The target was the molybdopterin synthase sulfur carrier subunit from leotiomyceta.

Target sequence: MNKNSMYYLNHIASALMVVMISAKVPAGHFKILYFASAASYTSKDYDVLPAPLPIAELFRTLEERYAGMESKVLGSCLVTVNLVYVDMPENADESEFVIKDGDEVAIIPPVSSG

Starting binder: DKLEEAVVELVKTLEDIPLLERIFEKLQEEYLEKIEAAKNNPPSKKEEPKIEKLEKNLKTVKGVLKEDIEKFRKELEKVKKIVSDQ

This is the structural model for those sequences.
């Protein structure tokens, strides 16, 4: 491996360490990942939010942090918890699902056709 | 510096693609199970909306995955340009 190759490998390793370290979630929290228009709307790749959080409260919690997000982004998005999709309840009383400490949530809105 | 920033973005995109692929695989597995069950018996009133939602969710994840692959290609071109300019 020449010196230029070591230079680029060191930069890649540093970037991986930054990504891995920045992905750590403090105890009592969960990580939420934003894709597509959710990432654009929030200007973030992720947030760290306090756990536990009932799934029925997720959209209101996001709306409080990002005004307009519920109507602009969240209305037709896929929500996953730990890689498994979760049906978003129409009524908070209809769901017992709770996002727990250490969970990973993803917000995946459809790609706009137009 | 600019190179490190571009590499960080490239790595983030690269990390996202496997995550979306895993989500797609889980949705696809559930979808195929329901389609196979439907060959034996027509889906119930309760199952038809679940199948339709899986189809929608598969399309959504596929669309986002295509977008992220395109983003990866763009970030890769940025890295290549920075390297070639040095």
């Amino acid at each position: 491996m020449n010196k230029n190759s070591m230079y680029y490998l060191n930069h890649i390793a540093s970037a991986l360490m930054v990504v891995m370290i920045s992905a750590k979630v403090p105890a009592g929290h969960f990580k939420i990942l934003y894709f597509a228009s959710a990432a654009s709307y929030t200007s973030k790749d992720y947030d760290v939010l306090p756990a536990p959080l009932p799934i029925a409260e997720l959209f209101r919690t996001l709306e409080e942090r990002y005004a307009g997000m519920e109507s602009k982004v969240l209305g037709s998005c896929l929500v996953t918890v730990n890689l498994v999709y979760v049906d978003m309840p129409e009524n908070a009383d209809e769901s017992e699902f709770v996002i727990k400490d250490g969970d990973e949530v993803a917000i995946i809105p459809p790609v706009s056709s137009g | 510096d600019k190179l490190e920033e571009a590499v960080v973005e490239l790595v983030k995109t690269l990390e996202d693609i496997p995550l979306l692929e895993r989500i797609f695989e889980k949705l696809q597995e559930e979808y195929l199970e329901k389609i196979e069950a439907a060959k034996n018996n027509p889906p119930s009133k309760k199952e038809e909306p679940k199948i339709e939602k899986l189809e929608k969710n598969l399309k959504t994840v596929k669309g986002v995955l295509k977008e992220d692959i395109e983003k990866f290609r763009k970030e890769l071109e940025k890295v290549k340009k920075i390297v070639s300019d040095q």

All structures and binding effects described here were computed, and none was measured.

The first design carried D68L, which was predicted to be favorable for binding. Asp68, on the binder's second helix, had only grazed the target's Phe35. Leucine packed against that ring, and the binder's Leu20 gained a contact with the target's Ile108. A hydrocarbon side chain probably suited the aromatic surface better than a carboxylate, which is costly to take out of water. This design became the parent.

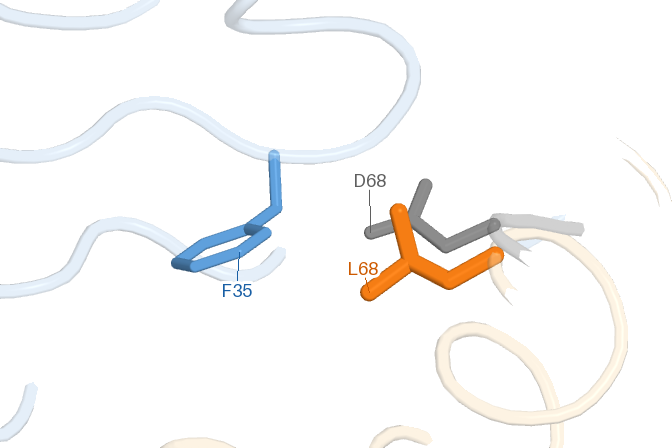
D68L beside the target's Phe35, with the old side chain in gray, the new one in orange and target residues in blue. Only one of the repeated predictions is pictured each time, with dashes for its possible hydrogen bonds; some don't hold up in repeat predictions, and the text doesn't count them.

With E4A, D16N, L27F and T60S, the complex was predicted to be far weaker than the parent's. The binder's Thr60 had rested on the target's Ile108 and Pro110, but serine, one methyl group smaller, only brushed them. On the first helix, Phe27 added the target's Leu78 to an existing Tyr85 contact, Asn16 stayed on the target's Phe35, and Ala4 remained peripheral. Looser packing at position 60 may have contributed, though no substitution was isolated. The parent was kept.

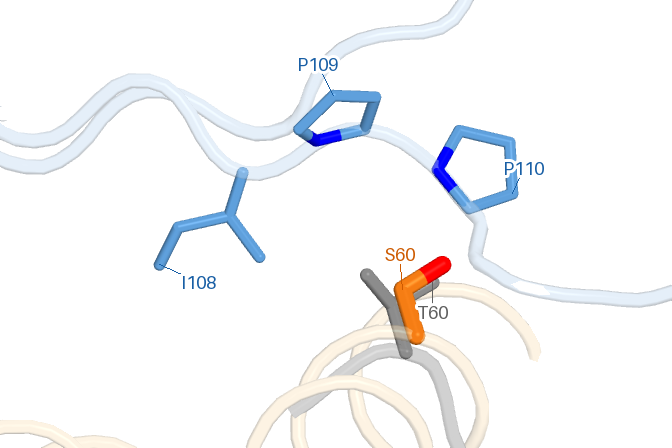
T60S beside the target's Ile108, Pro109 and Pro110.

Under D1N, V8Y, L27I and V64I, predicted affinity went down. Ile27 fell almost out of reach of the target's Tyr85, where leucine had packed, and Ile64 lost valine's contact with the target's Ile108. Tyr8 traded the target's Ala15 for Val19, while Asn1 kept a hydrogen bond to the target's His11. The salt bridge from the binder's Lys12 to the target's Asp45 also disappeared. Positions 27 and 64 stayed hydrophobic, so side-chain shape may have mattered there. None of these was retained.

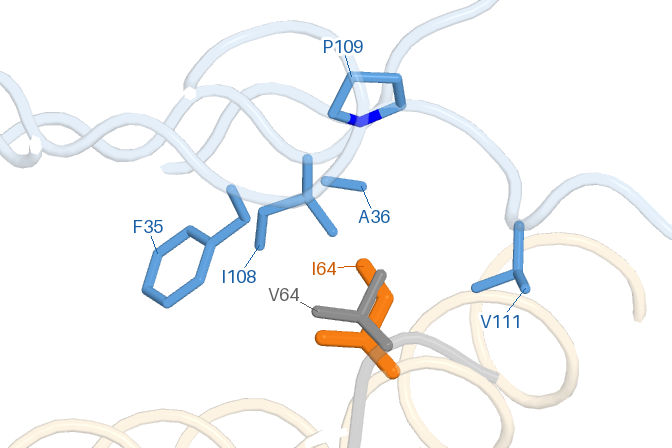
V64I among the target's Phe35, Ala36, Ile108, Pro109 and Val111.

Edited by V7L and K26N, the binder was expected to hold the target more strongly. Both positions lay on its first helix. Val7 had touched the target's Ala15, whereas the longer leucine reached His11 and Ile12. Lys26 had leaned on the target's Leu83, and asparagine instead hydrogen-bonded to that residue's backbone. Either the new packing or the polar contact could have supplied the gain, and both were carried into the new parent.

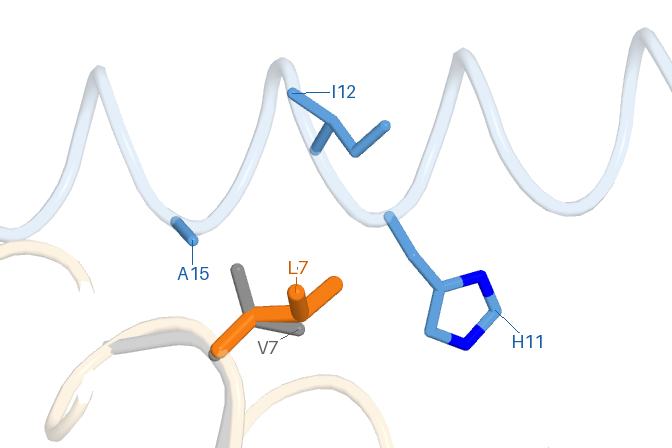
V7L beside the target's His11, Ile12 and Ala15.

The combination of L7V, K12F, L20P and K56R was strongly unfavorable in the prediction, and no reliable binding arrangement emerged. In the parent, Leu7 had contacted the target's His11 and Ile12, Lys12 had paired with its Asp45, and Leu20 had covered its Phe35 and Ile108. The binder's Lys56 had been marginal. Proline lacks the backbone NH that a helix needs, making L20P a plausible culprit, although the lost charge pair and shorter residue 7 could also have counted. The design was dropped.

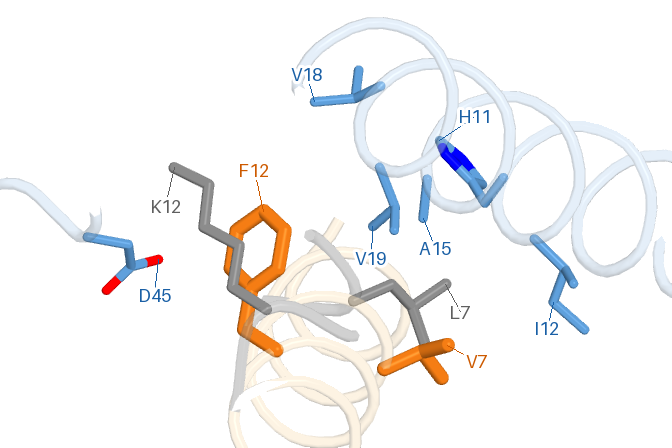
L7V and K12F near the target's His11, Ile12, Ala15, Val18, Val19 and Asp45.

The variant with K12V, N26S, G63K and V83L was modelled as binding much less tightly than the parent. The binder's Val12 still touched the target's Asp45 but had no charge to offer it. Ser26 preserved the backbone hydrogen bond, Lys63 settled against the target's Val111, and residue 83 stayed on the target's Tyr8. Elsewhere, the binder's Leu3 and Thr60 lost their respective contacts with the target's Tyr8 and Ile108. The broken salt bridge was one candidate cause among several, and the parent stood.

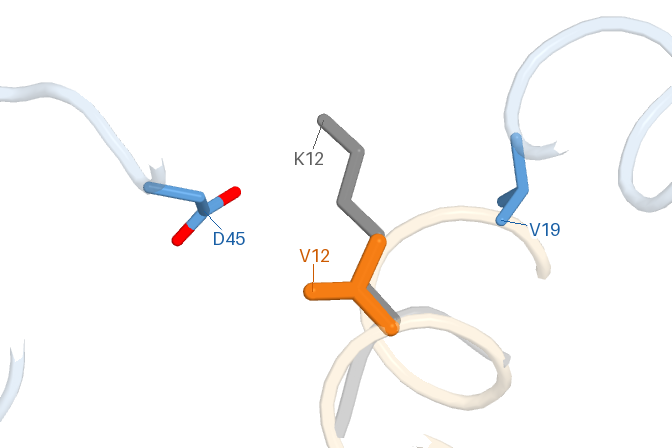
K12V beside the target's Val19 and Asp45.

Under A6N, computed affinity held steady. Neither alanine nor asparagine at this first-helix position made a lasting contact with the target, which probably explained the indifference. Alanine was kept.

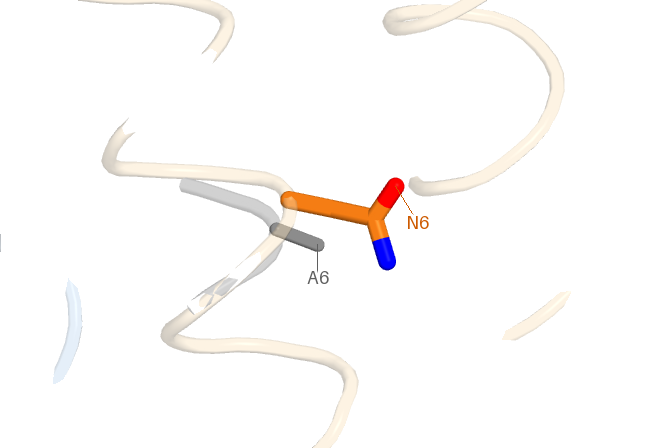
A6N, with no target residue close enough to be drawn.

Given V64P and L68Y, the binder was predicted to bind less strongly. Val64 had packed on the target's Phe35 and Ile108, while proline lay against Ile108 and Val111, away from the ring. Tyr68 still met the target's Phe35, but the binder's Thr60 lost the target's Ile108. A proline could have distorted the second helix, though the bulkier tyrosine could not be ruled out. Neither was carried forward.

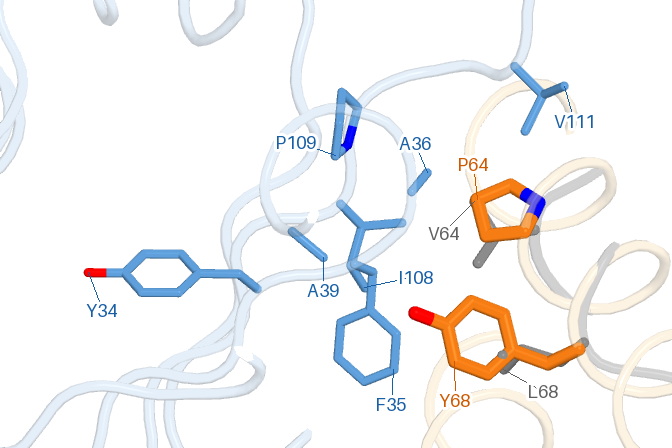
V64P and L68Y near the target's Phe35, Ala36, Ile108 and Val111.

L3Y, E15A, L27Q and N57E together were computed to be highly unfavorable, leaving no trustworthy model of the complex. The parent's Leu3 had nestled against the target's Tyr7, Tyr8 and His11, and its Glu15 against the target's Val19. Its Leu27 and Asn57 had covered the target's Tyr85 and Leu78, respectively. Bringing glutamine and a charged glutamate to that largely nonpolar patch may have been costly, but there were no new contacts to confirm it. The parent was unchanged.

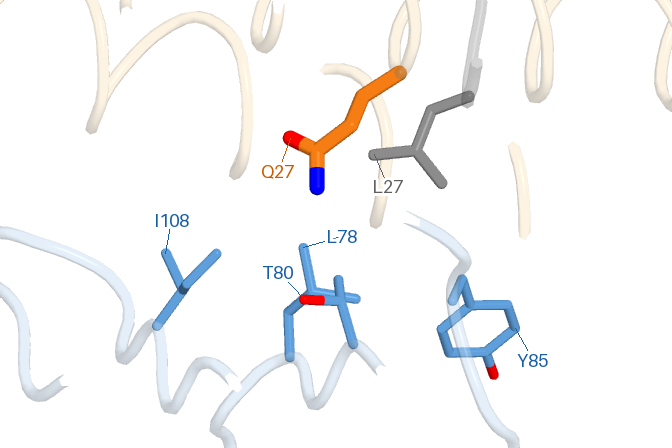
L27Q near the target's Leu78, Thr80, Tyr85 and Ile108, with the variant overlaid on the parent's pose.

With V11I, L19R, V61A and V79I, the complex was predicted to be tighter than the parent's. On the binder's first helix, Ile11 added the target's Ala15 to the Leu16 and Val19 contacts that valine had made. Arg19 gave up leucine's contact with the target's Phe35 but still lay along Leu33 and Leu83, and it formed a salt bridge with the target's Glu104 despite the like-charged Lys31 nearby. Arginine can do both jobs because its charge sits on a long, partly nonpolar stalk. On the second helix, residue 61 remained marginal and residue 79 stayed off the interface. Positions 11 and 19 were thus the likelier contributors, and all four substitutions passed to the new parent.

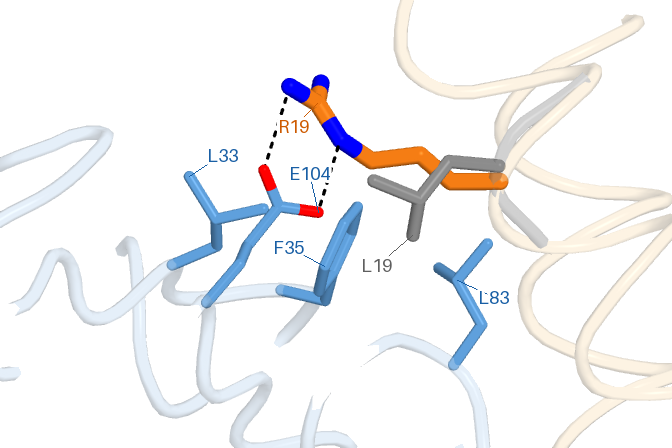
L19R among the target's Leu33, Phe35, Leu83 and Glu104.

Under E67Q and Q86N, expected affinity was about the same. Residue 67 of the binder eased away from the target's Val111, and shortening the terminal Gln86 removed its hydrogen bonds to the target's Tyr7 and Tyr8. Such bonds at an exposed chain end compete with water and may have been worth little. The parent was retained.

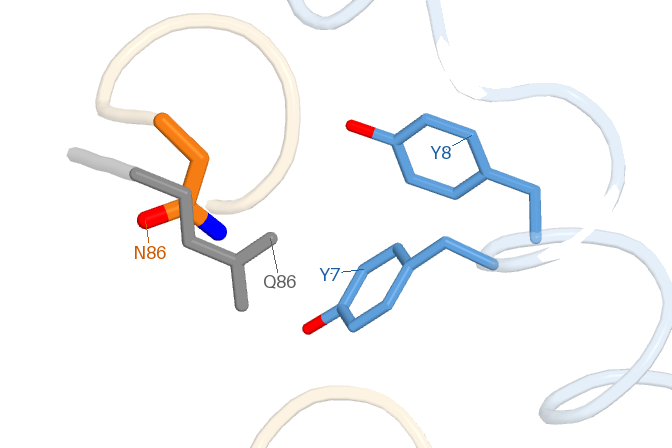
Q86N beside the target's Tyr7 and Tyr8.

Edited by E4L, T60W, G63M and E67M, the binder was predicted to hold the target far less strongly. Trp60 reached the target's Ser76 and Cys77 and kept Pro110, but lost threonine's contact with Ile108. Leu4 added the target's Ala15, Met63 made little contact, and Met67 stayed on the target's Val111. Meanwhile, the binder's Leu27, Asn57 and Val64 lost the target's Leu78, Tyr85 and Phe35, respectively. That spread of losses suggested that the added bulk had pushed the second helix out of place, and the design was set aside.

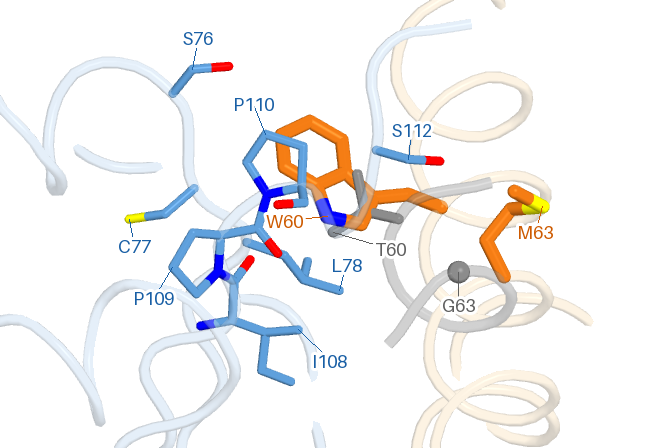
T60W and G63M near the target's Ser76, Cys77, Ile108, Pro110 and Ser112.

Q28K with V83I had essentially no predicted effect. The binder's residue 28 had no steady partner before or after, and Ile83 met the target's Tyr8 just as valine had. The extra carbon apparently added nothing useful, so the parent remained.

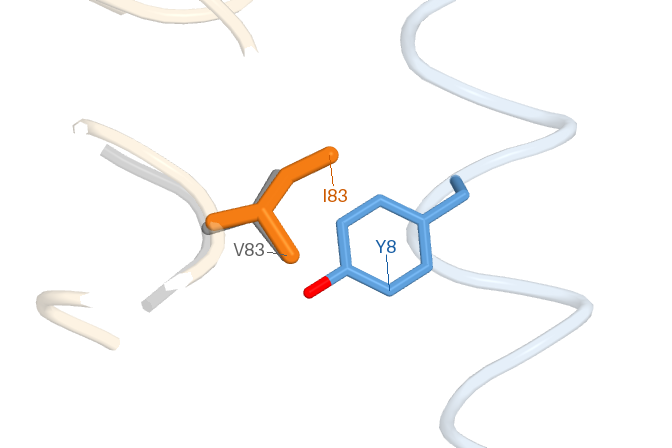
V83I beside the target's Tyr8.

The variant with E67Q alone was modelled as binding about as tightly as the parent. Glutamine packed on the target's Val111 as glutamate had, suggesting that this contact did not depend on charge. Glutamate was kept.

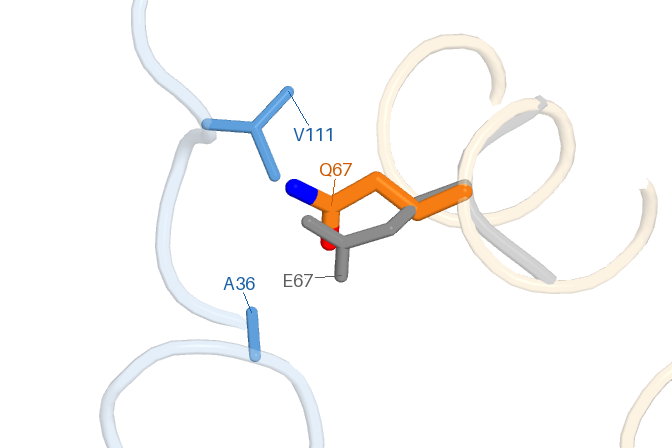
E67Q beside the target's Ala36 and Val111.

Under E4T and D16N, predicted affinity hardly moved. Thr4 kept the contact with the target's Ser14 and added Ala15, while Asn16 sat on the target's Phe35 as aspartate had. Neither negative charge seemed necessary, which also made D16N an unlikely cause of the earlier large drop that included it. The parent stayed in place.

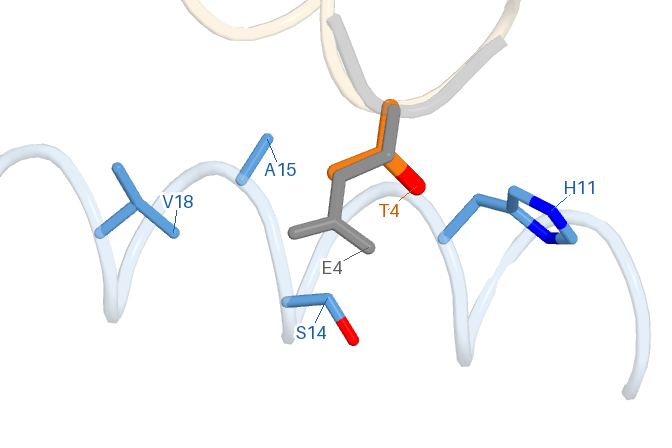
E4T near the target's His11, Ser14, Ala15 and Val18.

With R22I, the binder was expected to bind about as strongly as before. Arginine and isoleucine both packed on the target's Leu83, so nonpolar contact was probably all this first-helix position supplied. The substitution was not adopted.

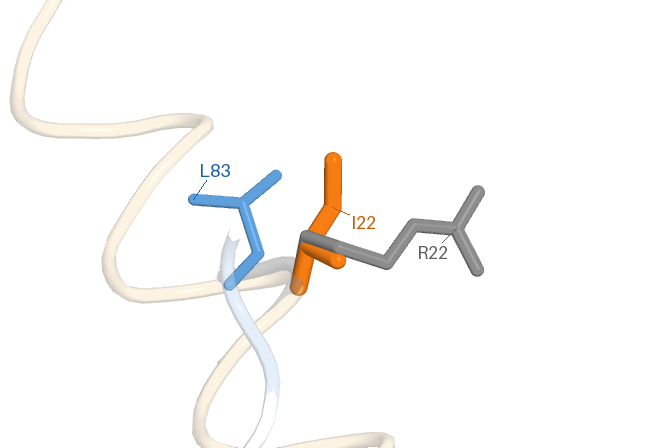
R22I beside the target's Leu83.

L3V, E4R, R19Y and N26L were jointly unfavorable in the prediction. Tyr19 reached the target's Phe35 but offered only a hydrogen bond to Glu104 in place of the salt bridge. Leu26 packed on the target's Leu83 without asparagine's backbone hydrogen bond. The smaller Val3 lost the target's Tyr7, and Arg4 left the target's Ser14. The new packing apparently failed to repay these losses, and the parent was kept.

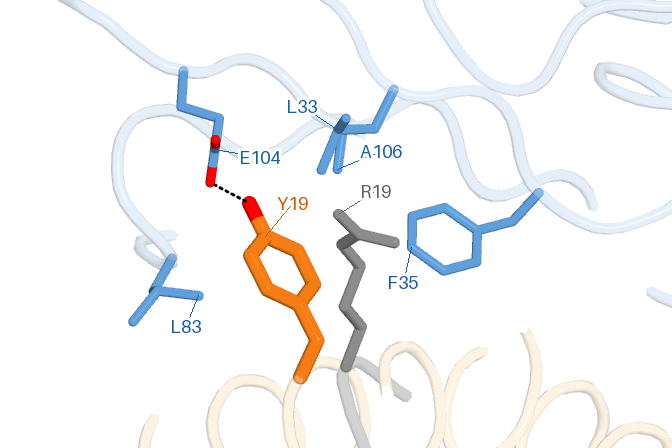
R19Y among the target's Leu33, Phe35, Leu83, Glu104 and Ala106.

The complex carrying N57L and Q86N was computed to be about as tight as the parent's. Leu57 covered the target's Leu78 and Tyr85, as the similarly shaped asparagine had, so greater hydrophobicity brought no evident reward. Asn86 again lost the hydrogen bonds to the target's Tyr7 and Tyr8 with little apparent cost. Neither was taken forward.

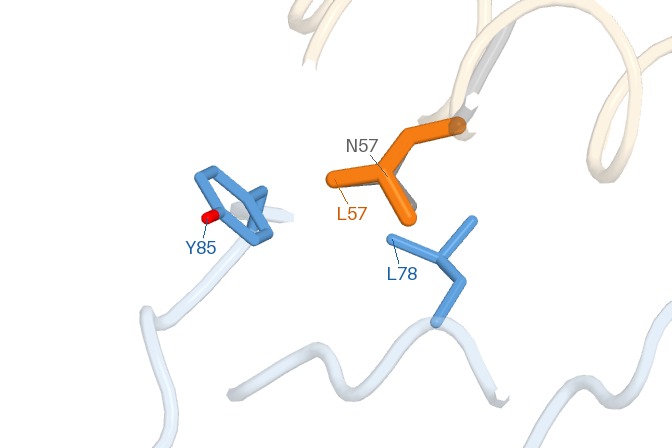
N57L beside the target's Leu78 and Tyr85.

Under R19K, I23L, V64L and E67L, predicted affinity fell steeply, and the binder could not be placed with confidence. The parent's Arg19 had paired with the target's Glu104, and its Ile23 had packed on the target's Thr80 and Leu83. Its Val64 had fitted among the target's Phe35, Ile108 and Val111, with Glu67 also touching that valine. Three substitutions were chemically conservative, hinting that exact shape mattered, but no contacts were available to explain the result. The design was discarded.

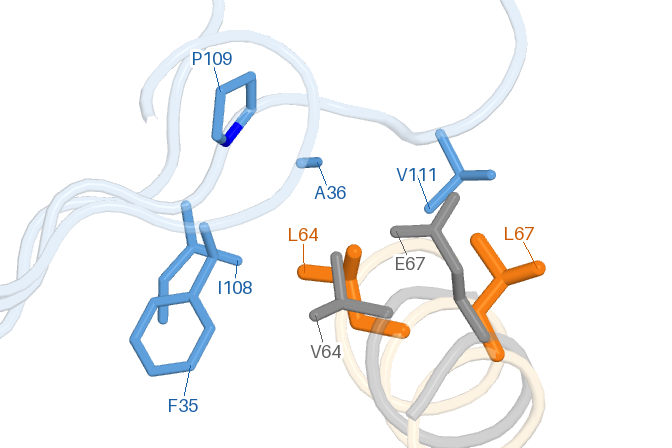
V64L and E67L near the target's Phe35, Ala36, Ile108, Pro109 and Val111, with the variant overlaid on the parent's pose.

The best design overall carried V7L, V11I, L19R, K26N, V61A, D68L and V79I. It was predicted to bind far better than the starting binder, with a confidently modelled interface.

Final binder: DKLEEALVELIKTLEDIPRLERIFENLQEEYLEKIEAAKNNPPSKKEEPKIEKLEKNLKTAKGVLKELIEKFRKELEKIKKIVSDQ

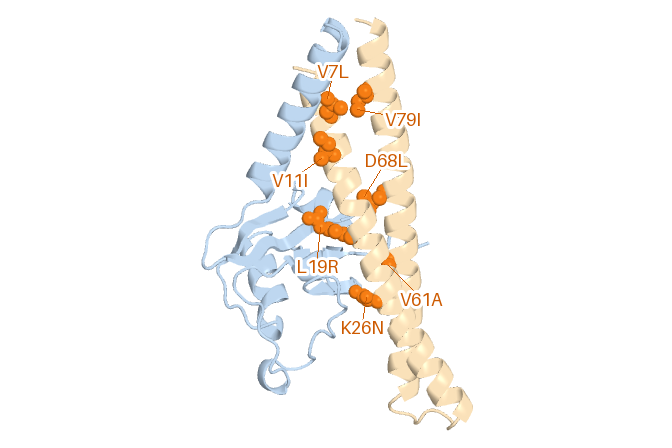
The final complex, with the target in pale blue, the binder in pale orange and side chains that differ from the start as orange spheres.

The predictions favored well-fitted, moderately sized side chains on the target's nonpolar surfaces. The binder's Leu3, Leu7, Val8 and Ile11 lined the target's helix from Tyr7 to Val19. Its Leu20, Thr60 and Val64 covered the patch around the target's Phe35, Ile108 and Pro110, while its Ile23 and Leu27 met the target's Leu78, Thr80, Leu83 and Tyr85. Leucine was preferred to aspartate at position 68, the only gain traced to a single substitution, although its Phe35 contact was not prominent in the final model.

Around that packing, the favored designs placed Lys12 opposite the target's Asp45, Arg19 opposite its Glu104, and Asn26 within hydrogen-bonding reach of its Leu83 backbone. Binder positions 4, 6, 16, 22, 28, 57, 67, 83 and 86 tolerated at least one replacement. The predictions argued against prolines within the helices, removing those salt bridges, and resizing or reshaping residues 27, 60 and 64, though each of these warnings came from designs with several substitutions.